Shaping a nanobody against a DUF2158 domain-containing protein

The target is a DUF2158 domain-containing protein, possibly just one domain of it: MIKDKEYLATLSQKPTRATDFKVGDKVTFTNDNGVVFTGLKVIGFSTAPFNGRFIHLDTDCYWMPKRPDQLTLEQ

The starting binder is a nanobody of 120 residues: QVQLQESGGGLVQAGGSLRLSCAASGRTSSIFSMAWFRQTPGKEREFVAAINLYLGSTLYADSVKGRLTISRGNAKNTVSLQMNVLKPDDTAVYYCAAGVDYSYRLSAYWGQGTQVTVSS

Predicted structure:
């Protein structure tokens, strides 16, 4: 659940790097250790990526963006 | 499991400075980002600043940009918040947070908070 309106306002609603992901997409995130987290939602894109990480998800640590290669679109 | 401890809070006159520190202990190898949030009574926590611990990249709330600086501390998994030109509106409990996406966790760890009070 996202609780910081000021932070959310800093996120772009359109991709800030090349990607097919969009705000509202339901995604599966796989971290660099192979752990899978399902049922997450794209909430925005950062303008200052962290080592290729720019896609923000609706997790408790919403300030930590993810890379496109860590995400798979869910239908 | 990660424990976070803030320090450096206190009472300061408007226009003054404070430096907050946050040290992480426990299973710290999975921490990628640390952040500062603040909260006044009756309001939701407000984002202040975040840093990527590997790259040093930073992000700031517009309300603090140019006055507050997040940086990596001297010790591993330590961050600081240098607070300059403080205003009464900066009065809040400041919380350190650590973002973790290792093992079964997509969650933040939070410190207990440190009070900053800015008097006129």
């Amino acid at each position: 659940m996202i609780k910081d309106k000021e932070y959310l306002a800093t996120l772009s609603q359109k991709p800030t790097r090349a990607t097919d992901f969009k705000v509202g997409d339901k995604v599966t995130f796989t971290n660099d250790n192979g752990v899978v987290f399902t049922g997450l939602k794209v909430i925005g894109f950062s303008t200052a990526p962290f080592n290729g990480r720019f896609i923000h998800l609706d997790t408790d640590c919403y300030w930590m963006p993810k890379r496109p290669d860590q995400l798979t679109l869910e239908q | 499991q990660v424990q976070l401890q803030e320090s450096g809070g206190g009472l300061v006159q408007a226009g003054g400075s404070l430096r907050l520190s946050c040290a992480a202990s426990g299973r710290t190898s999975s921490i990628f980002s640390m952040a500062w949030f603040r909260q006044t009574p009756g309001k939701e926590r407000e984002f202040v600043a975040a840093i990527n611990l590997y790259l040093g990249s930073t992000l700031y709330a517009d309300s603090v940009k140019g006055r507050l600086t997040i940086s990596r501390g001297n010790a591993k998994n330590t961050v600081s918040l240098q607070m300059n030109v403080l205003k009464p509106d900066d009065t809040a409990v400041y919380y350190c947070a650590a973002g973790v996406d290792y093992s079964y966790r997509l969650s933040a760890y939070w410190g207990q908070g440190t009070q900053v009070t800015v008097s006129s």

This design has no dependable modelled position on the target. All structures and binding verdicts here are computed, not measured. Residues are numbered sequentially along each chain, without an antibody scheme. Swaps are always in the binder, and each round is compared with the current lead, initially the starting design.

Problem 1. G99E/S107T/A108E alters CDR3, where the old residues have no reliable contacts. Is predicted binding to the target enhanced?

Solution. No, diminished. The variant also lacks a settled position, so contacts cannot explain the drop or single out a swap.

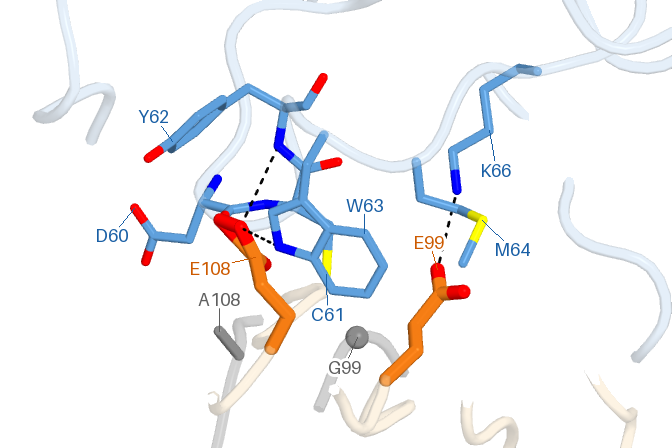
A108E and G99E near target D60, W63 and M64, with old side chains gray, new ones orange and target residues blue. These views use one predicted model apiece and draw its polar contacts as dashes; the description keeps to bonds found in a majority of the models.

Problem 2. L106D puts an acid in place of a CDR3 leucine with no established partner. Does it make a better predicted binder?

Solution. No, it's about the same. Neither design docks convincingly, so the tie says little about this position. The lead stays.

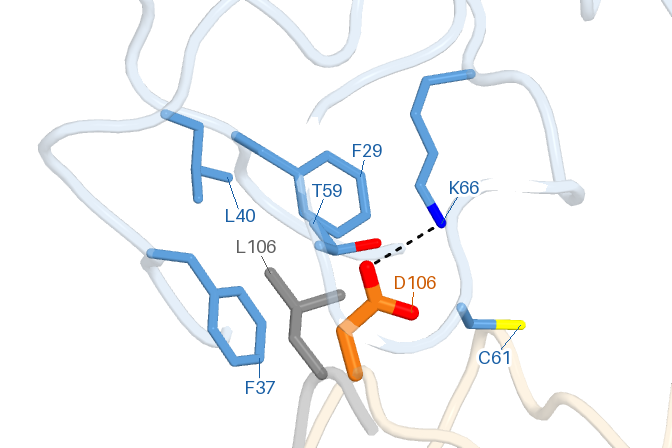
L106D with target F29, F37, L40 and T59.

Problem 3. R105T shortens a CDR3 arginine, likewise without a known partner. How does the variant stack up against the current lead on predicted binding?

Solution. Far ahead of it, and R105T is carried forward. The binder now takes a defined position, although T105 only grazes target F37. Removing the long, charged side chain probably lets the loop settle against this hydrophobic part of the target.

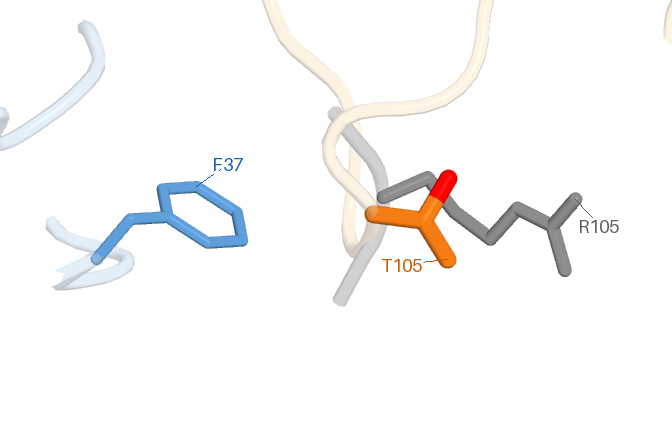
R105T beside target F37.

Problem 4. L55Y replaces a CDR2 leucine that rests on target F50. Would the variant be expected to lose grip?

Solution. No, its predicted grip tightens, and L55Y joins the lead. Tyrosine keeps the contact with target F50 and also reaches target N51. A ring with a polar tip plausibly suits these aromatic and amide neighbours.

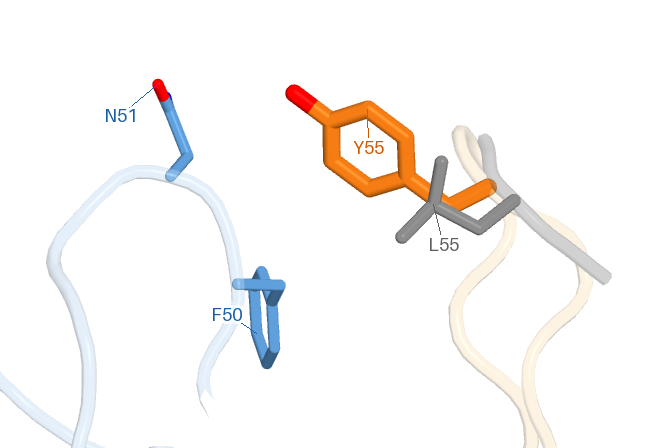
L55Y with target F50 and N51.

Problem 5. In L59T/D101N/Y104K, the old L59 lies against target T10, D101 forms a salt bridge with target R53, and Y104 rests on target V35. Is predicted binding enhanced?

Solution. No, greatly diminished. The model can no longer place the binder reliably. Losing the charge pair or the ring could matter, but the swaps are not separated here.

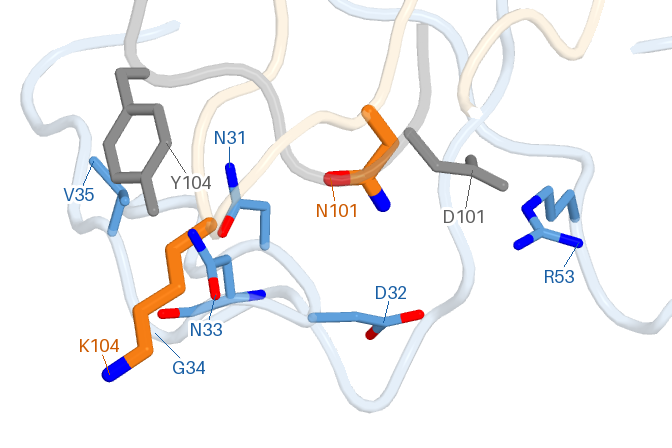
Y104K and D101N laid onto the earlier pose, with target N33, V35 and R53.

Problem 6. S29D/V100D/D101N changes S29, which has no steady partner, V100, which brushes target M64, and D101, paired with target R53. Does this make a better predicted binder?

Solution. No, a far worse one, with no dependable placement. D101N is shared with the previous round, making it a suspect without proving the case.

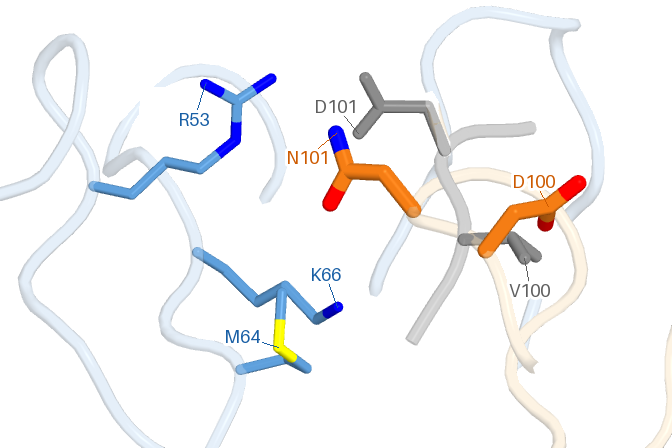
D101N and V100D with target R53, M64 and K66.

Problem 7. D101N alone turns the acid facing target R53 into a neutral amide. How does it stack up on predicted binding?

Solution. Far behind the current lead, and the defined position is lost. Asparagine is nearly the same size as aspartate, so in this sequence the negative charge appears to be what matters.

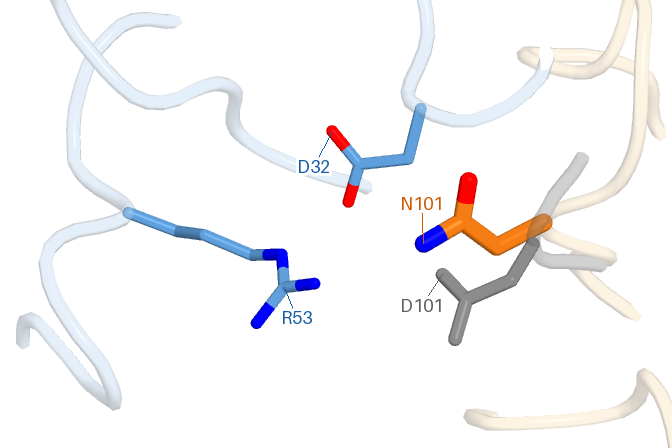
D101N laid onto the earlier pose, with target D32 and R53.

Problem 8. S103Y enlarges a CDR3 serine that has a backbone hydrogen bond with target N31. Would the variant be expected to lose grip?

Solution. Yes, its predicted grip loosens sharply. The tyrosine only skims target N31, V35 and F37, and the hydrogen bond goes. Binder Y102 also leaves target D32, though binder L59 gains target Y7. The ring probably keeps the loop from lying close.

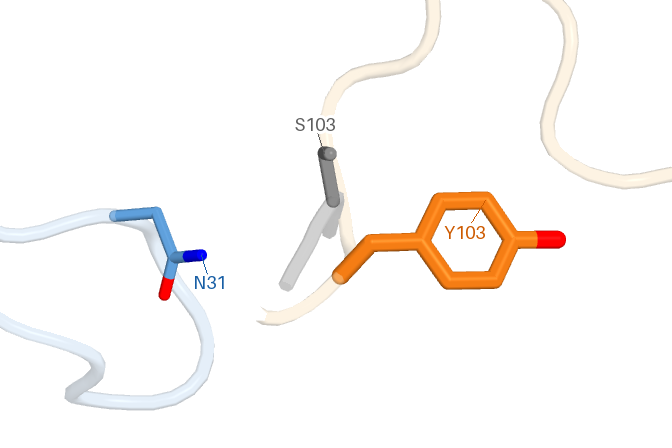
S103Y beside target N31.

Problem 9. In N52H/D101Q/Y102H, the old N52 grazes target F50, D101 pairs with target R53, and Y102 lies on target D32 and N33. Is predicted binding enhanced?

Solution. No, greatly diminished, and the binder shifts. H52 meets target F50 and M64, while Q101 hydrogen-bonds to target N31 and leans on target F37. But H102 has no steady partner, the salt bridge is gone, and binder F32 trades target F50 and R53 for C61. The new contacts apparently do not repay the losses.

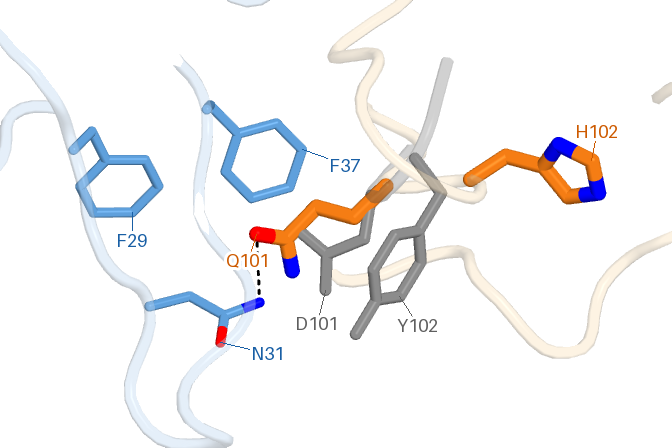
D101Q and Y102H, with the old binder laid onto the new pose, near target F29, N31 and F37.

Problem 10. Y104K alone replaces the ring resting on target V35. Does it make a better predicted binder?

Solution. No, a far worse one. Lysine hardly reaches target V35 and F37. Binder L59 gains target Y7, but binder A108 and W110 lose their hydrogen bonds to target D60, and binder E46 leaves target E6. The harm may come from this wider unseating.

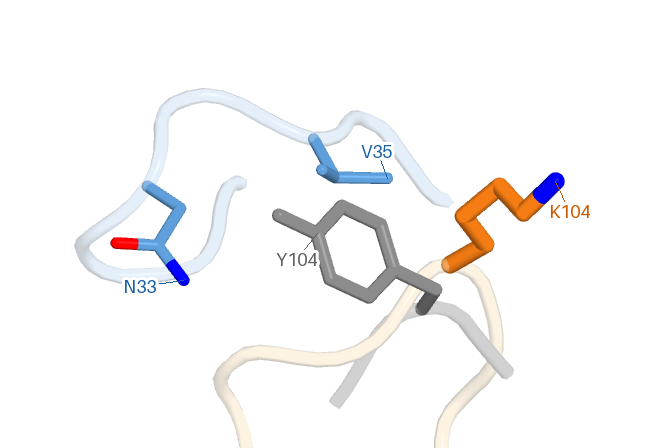
Y104K with target N33 and V35.

Problem 11. V100D/L106I/A108E changes V100, which brushes target M64, and L106, nestled against target F37, L40 and T59. The old A108 touches target C61 and W63 and has a backbone hydrogen bond with target D60. How does the variant stack up on predicted binding?

Solution. Far behind, with no reliable placement. Glutamate might be repelled by target D60, and isoleucine branches differently from leucine, but neither effect is isolated.

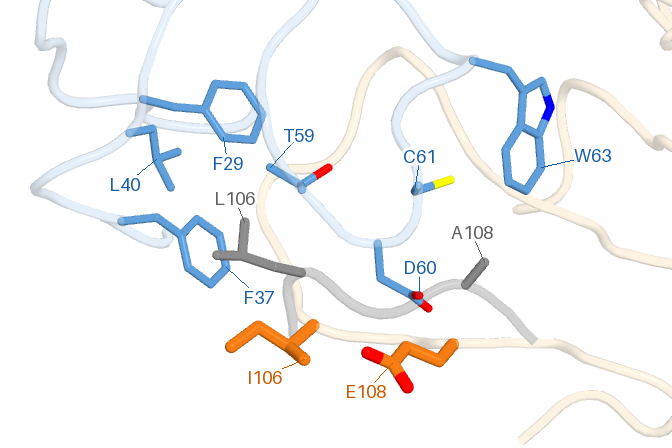
L106I and A108E laid onto the earlier pose, with target F37, L40, D60 and W63.

Problem 12. In A35G/Y102D/A108I, both old alanines touch target W63, A108 also meets target D60 and C61, and Y102 covers target D32 and N33. Would the variant be expected to lose grip?

Solution. Yes, its predicted grip loosens greatly, and it no longer docks convincingly. Disturbed packing around target W63 could be responsible, as could an acid beside target D32.

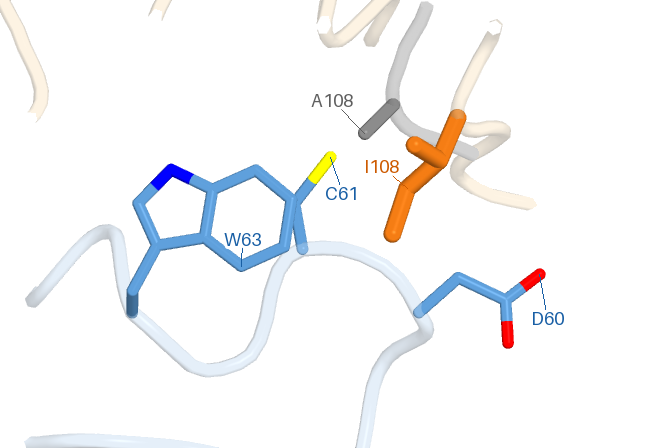
A108I with target D60, C61 and W63.

Problem 13. L59T/V100D/D101N changes the leucine on target T10, the valine grazing target M64, and the acid paired with target R53. Is predicted binding enhanced?

Solution. Yes, enhanced, and all three swaps enter the lead. T59 and D100 keep their predecessors' contacts. N101 gives up the salt bridge for hydrogen bonds with target N31 and D32, partly through the backbone. Binder A50, S57 and A108 gain packing on target W63, F50 and D60, respectively.

D101N was harmful alone, so its effect depends on its companions. Perhaps D100 restores the loop's negative charge while the amide sits comfortably by acidic target D32. Yet that pair fared badly alongside S29D, so T59 or keeping S29 may matter too.

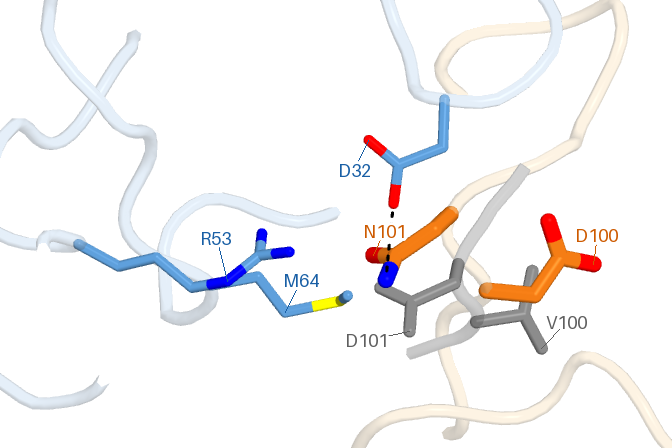
D101N and V100D with target D32, R53 and M64.

Problem 14. Y104R replaces a tyrosine that now hydrogen-bonds to target N33 as well as resting on target V35. Does it make a better predicted binder?

Solution. No, it's about the same, and the lead keeps tyrosine. Arginine loses the hydrogen bond and just brushes target V35 and F37, while binder L106 gains target F29. Its flat tip may replace a ring better than lysine does, though lysine was tried in an earlier lead.

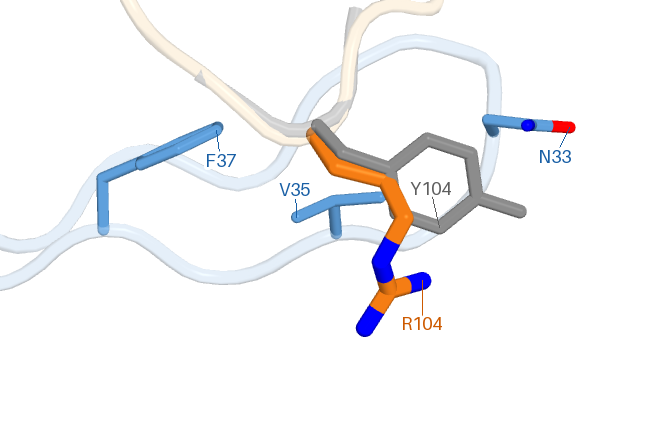
Y104R with target N33, V35 and F37.

Problem 15. In F32V/Y55L/S57N, the old F32 lies against target F50, R53 and M64. Y55 and S57 both touch target F50, and Y55 also hydrogen-bonds to target N51. How does the variant stack up on predicted binding?

Solution. Far behind. V32 keeps only target M64, L55 keeps only target F50, and N57 skims target A48 and F50. Binder N101 also loses its bond to target N31. Thinner packing around target F50 is a likely cause, and of these swaps only position 55 has been compared alone.

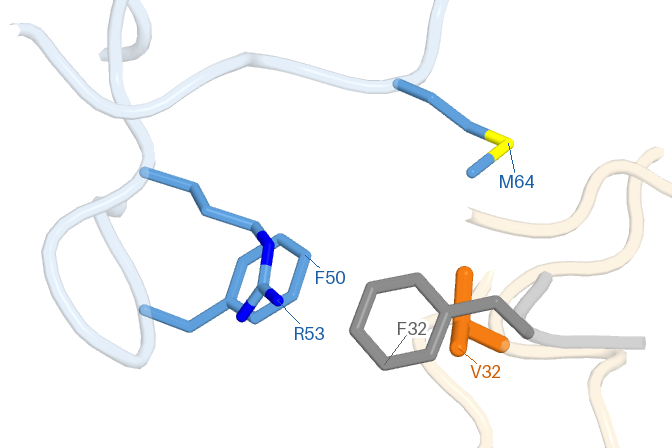
F32V with target F50, R53 and M64.

Problem 16. Y102A/L106F/S107A changes Y102, on target D32 and N33, L106, against target F37, L40 and T59, and S107, which grazes target D60 and C61. Would the variant be expected to lose grip?

Solution. Yes, its predicted grip loosens greatly, and its position becomes uncertain. Alanine removes a broad contact surface and phenylalanine may overfill the leucine's space, but the blame cannot be divided.

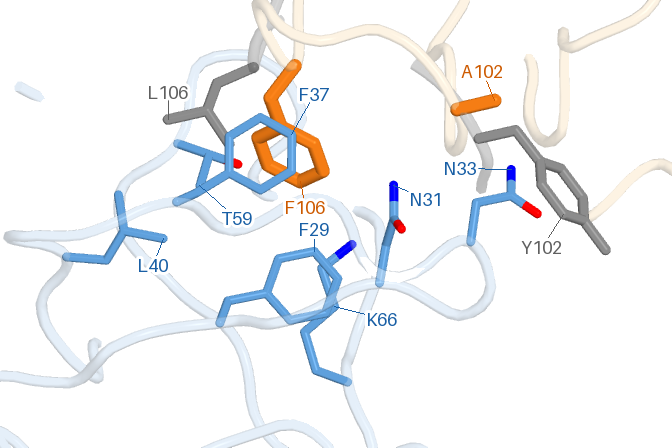
L106F and Y102A with target N33, F37, L40 and T59.

Problem 17. In S33N/Y55W/Y104H, the old S33 hydrogen-bonds to target W63 and touches target M64. Y55 rests on target F50 and bonds to N51, while Y104 rests on target V35 and bonds to N33. Is predicted binding enhanced?

Solution. No, greatly diminished. The asparagine only brushes the serine's partners, W55 keeps just target F50, and H104 just target V35. Binder L106 gains target F29, but binder A50 and S57 lose their packing. Each swap removes a hydroxyl and its hydrogen bond, which together may explain the drop.

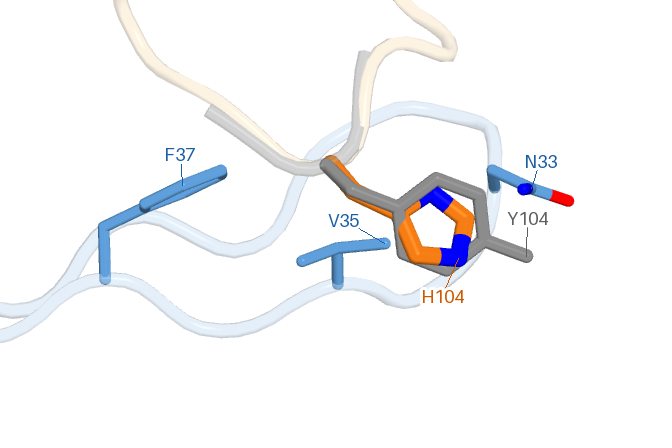
Y104H with target N33, V35 and F37.

Problem 18. A108R enlarges the alanine tucked against target D60 and W63, with its backbone hydrogen bond to D60. Does it make a better predicted binder?

Solution. No, a far worse one, with no dependable placement. Although arginine could pair with target D60, there is probably too little room. Every variant with a larger residue here fared worse, and this one isolates the swap.

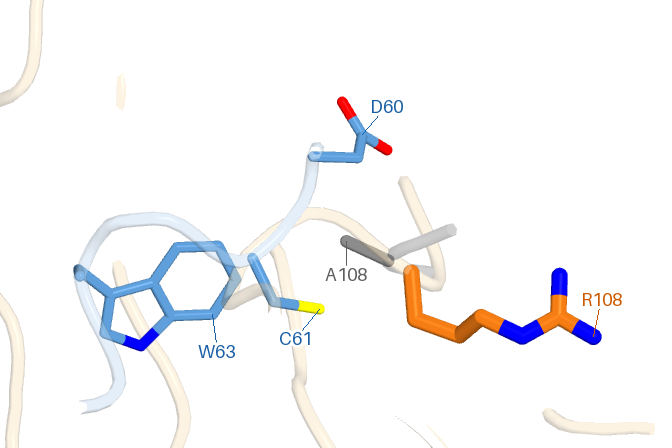
A108R laid onto the earlier pose, with target D60, C61 and W63.

The best design overall comes from round 13 and carries L55Y/L59T/V100D/D101N/R105T: QVQLQESGGGLVQAGGSLRLSCAASGRTSSIFSMAWFRQTPGKEREFVAAINLYYGSTTYADSVKGRLTISRGNAKNTVSLQMNVLKPDDTAVYYCAAGDNYSYTLSAYWGQGTQVTVSS

Its modelled interface is confident, and it is predicted to bind far better than the start.

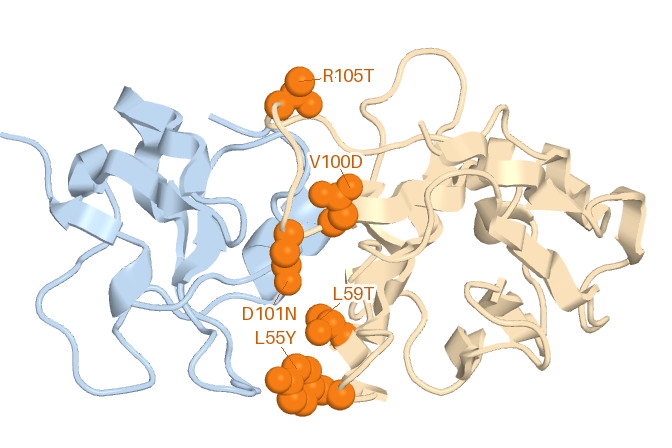
The whole final complex, with the target pale blue, the binder pale orange and side chains that differ from the start as orange spheres.

What does this target want? The predictions favor small binder residues around target W63: S33, A35, A50, A97 and especially A108, which joins binder W110 in hydrogen-bonding to target D60. At target F50 they favor rings, with binder F32 packing and Y55 also reaching target N51. Binder L106 supplies hydrophobic contact with target F37 and L40, while framework F37 and F47 meet target W63 and Y7, respectively. Apart from positions 55 and 108, these preferences rest on modelled contacts or combined swaps.

Along target N31 to V35, the predictions favor a close, hydrogen-bonded CDR3: Y102, a small S103, tyrosine or arginine at 104, and threonine over arginine at 105, the largest gain. They disfavor bulk at binder positions 103 and 108, lysine at 104, and removing the charge at 101 on its own. N101 is favored only in the company of T59 and D100.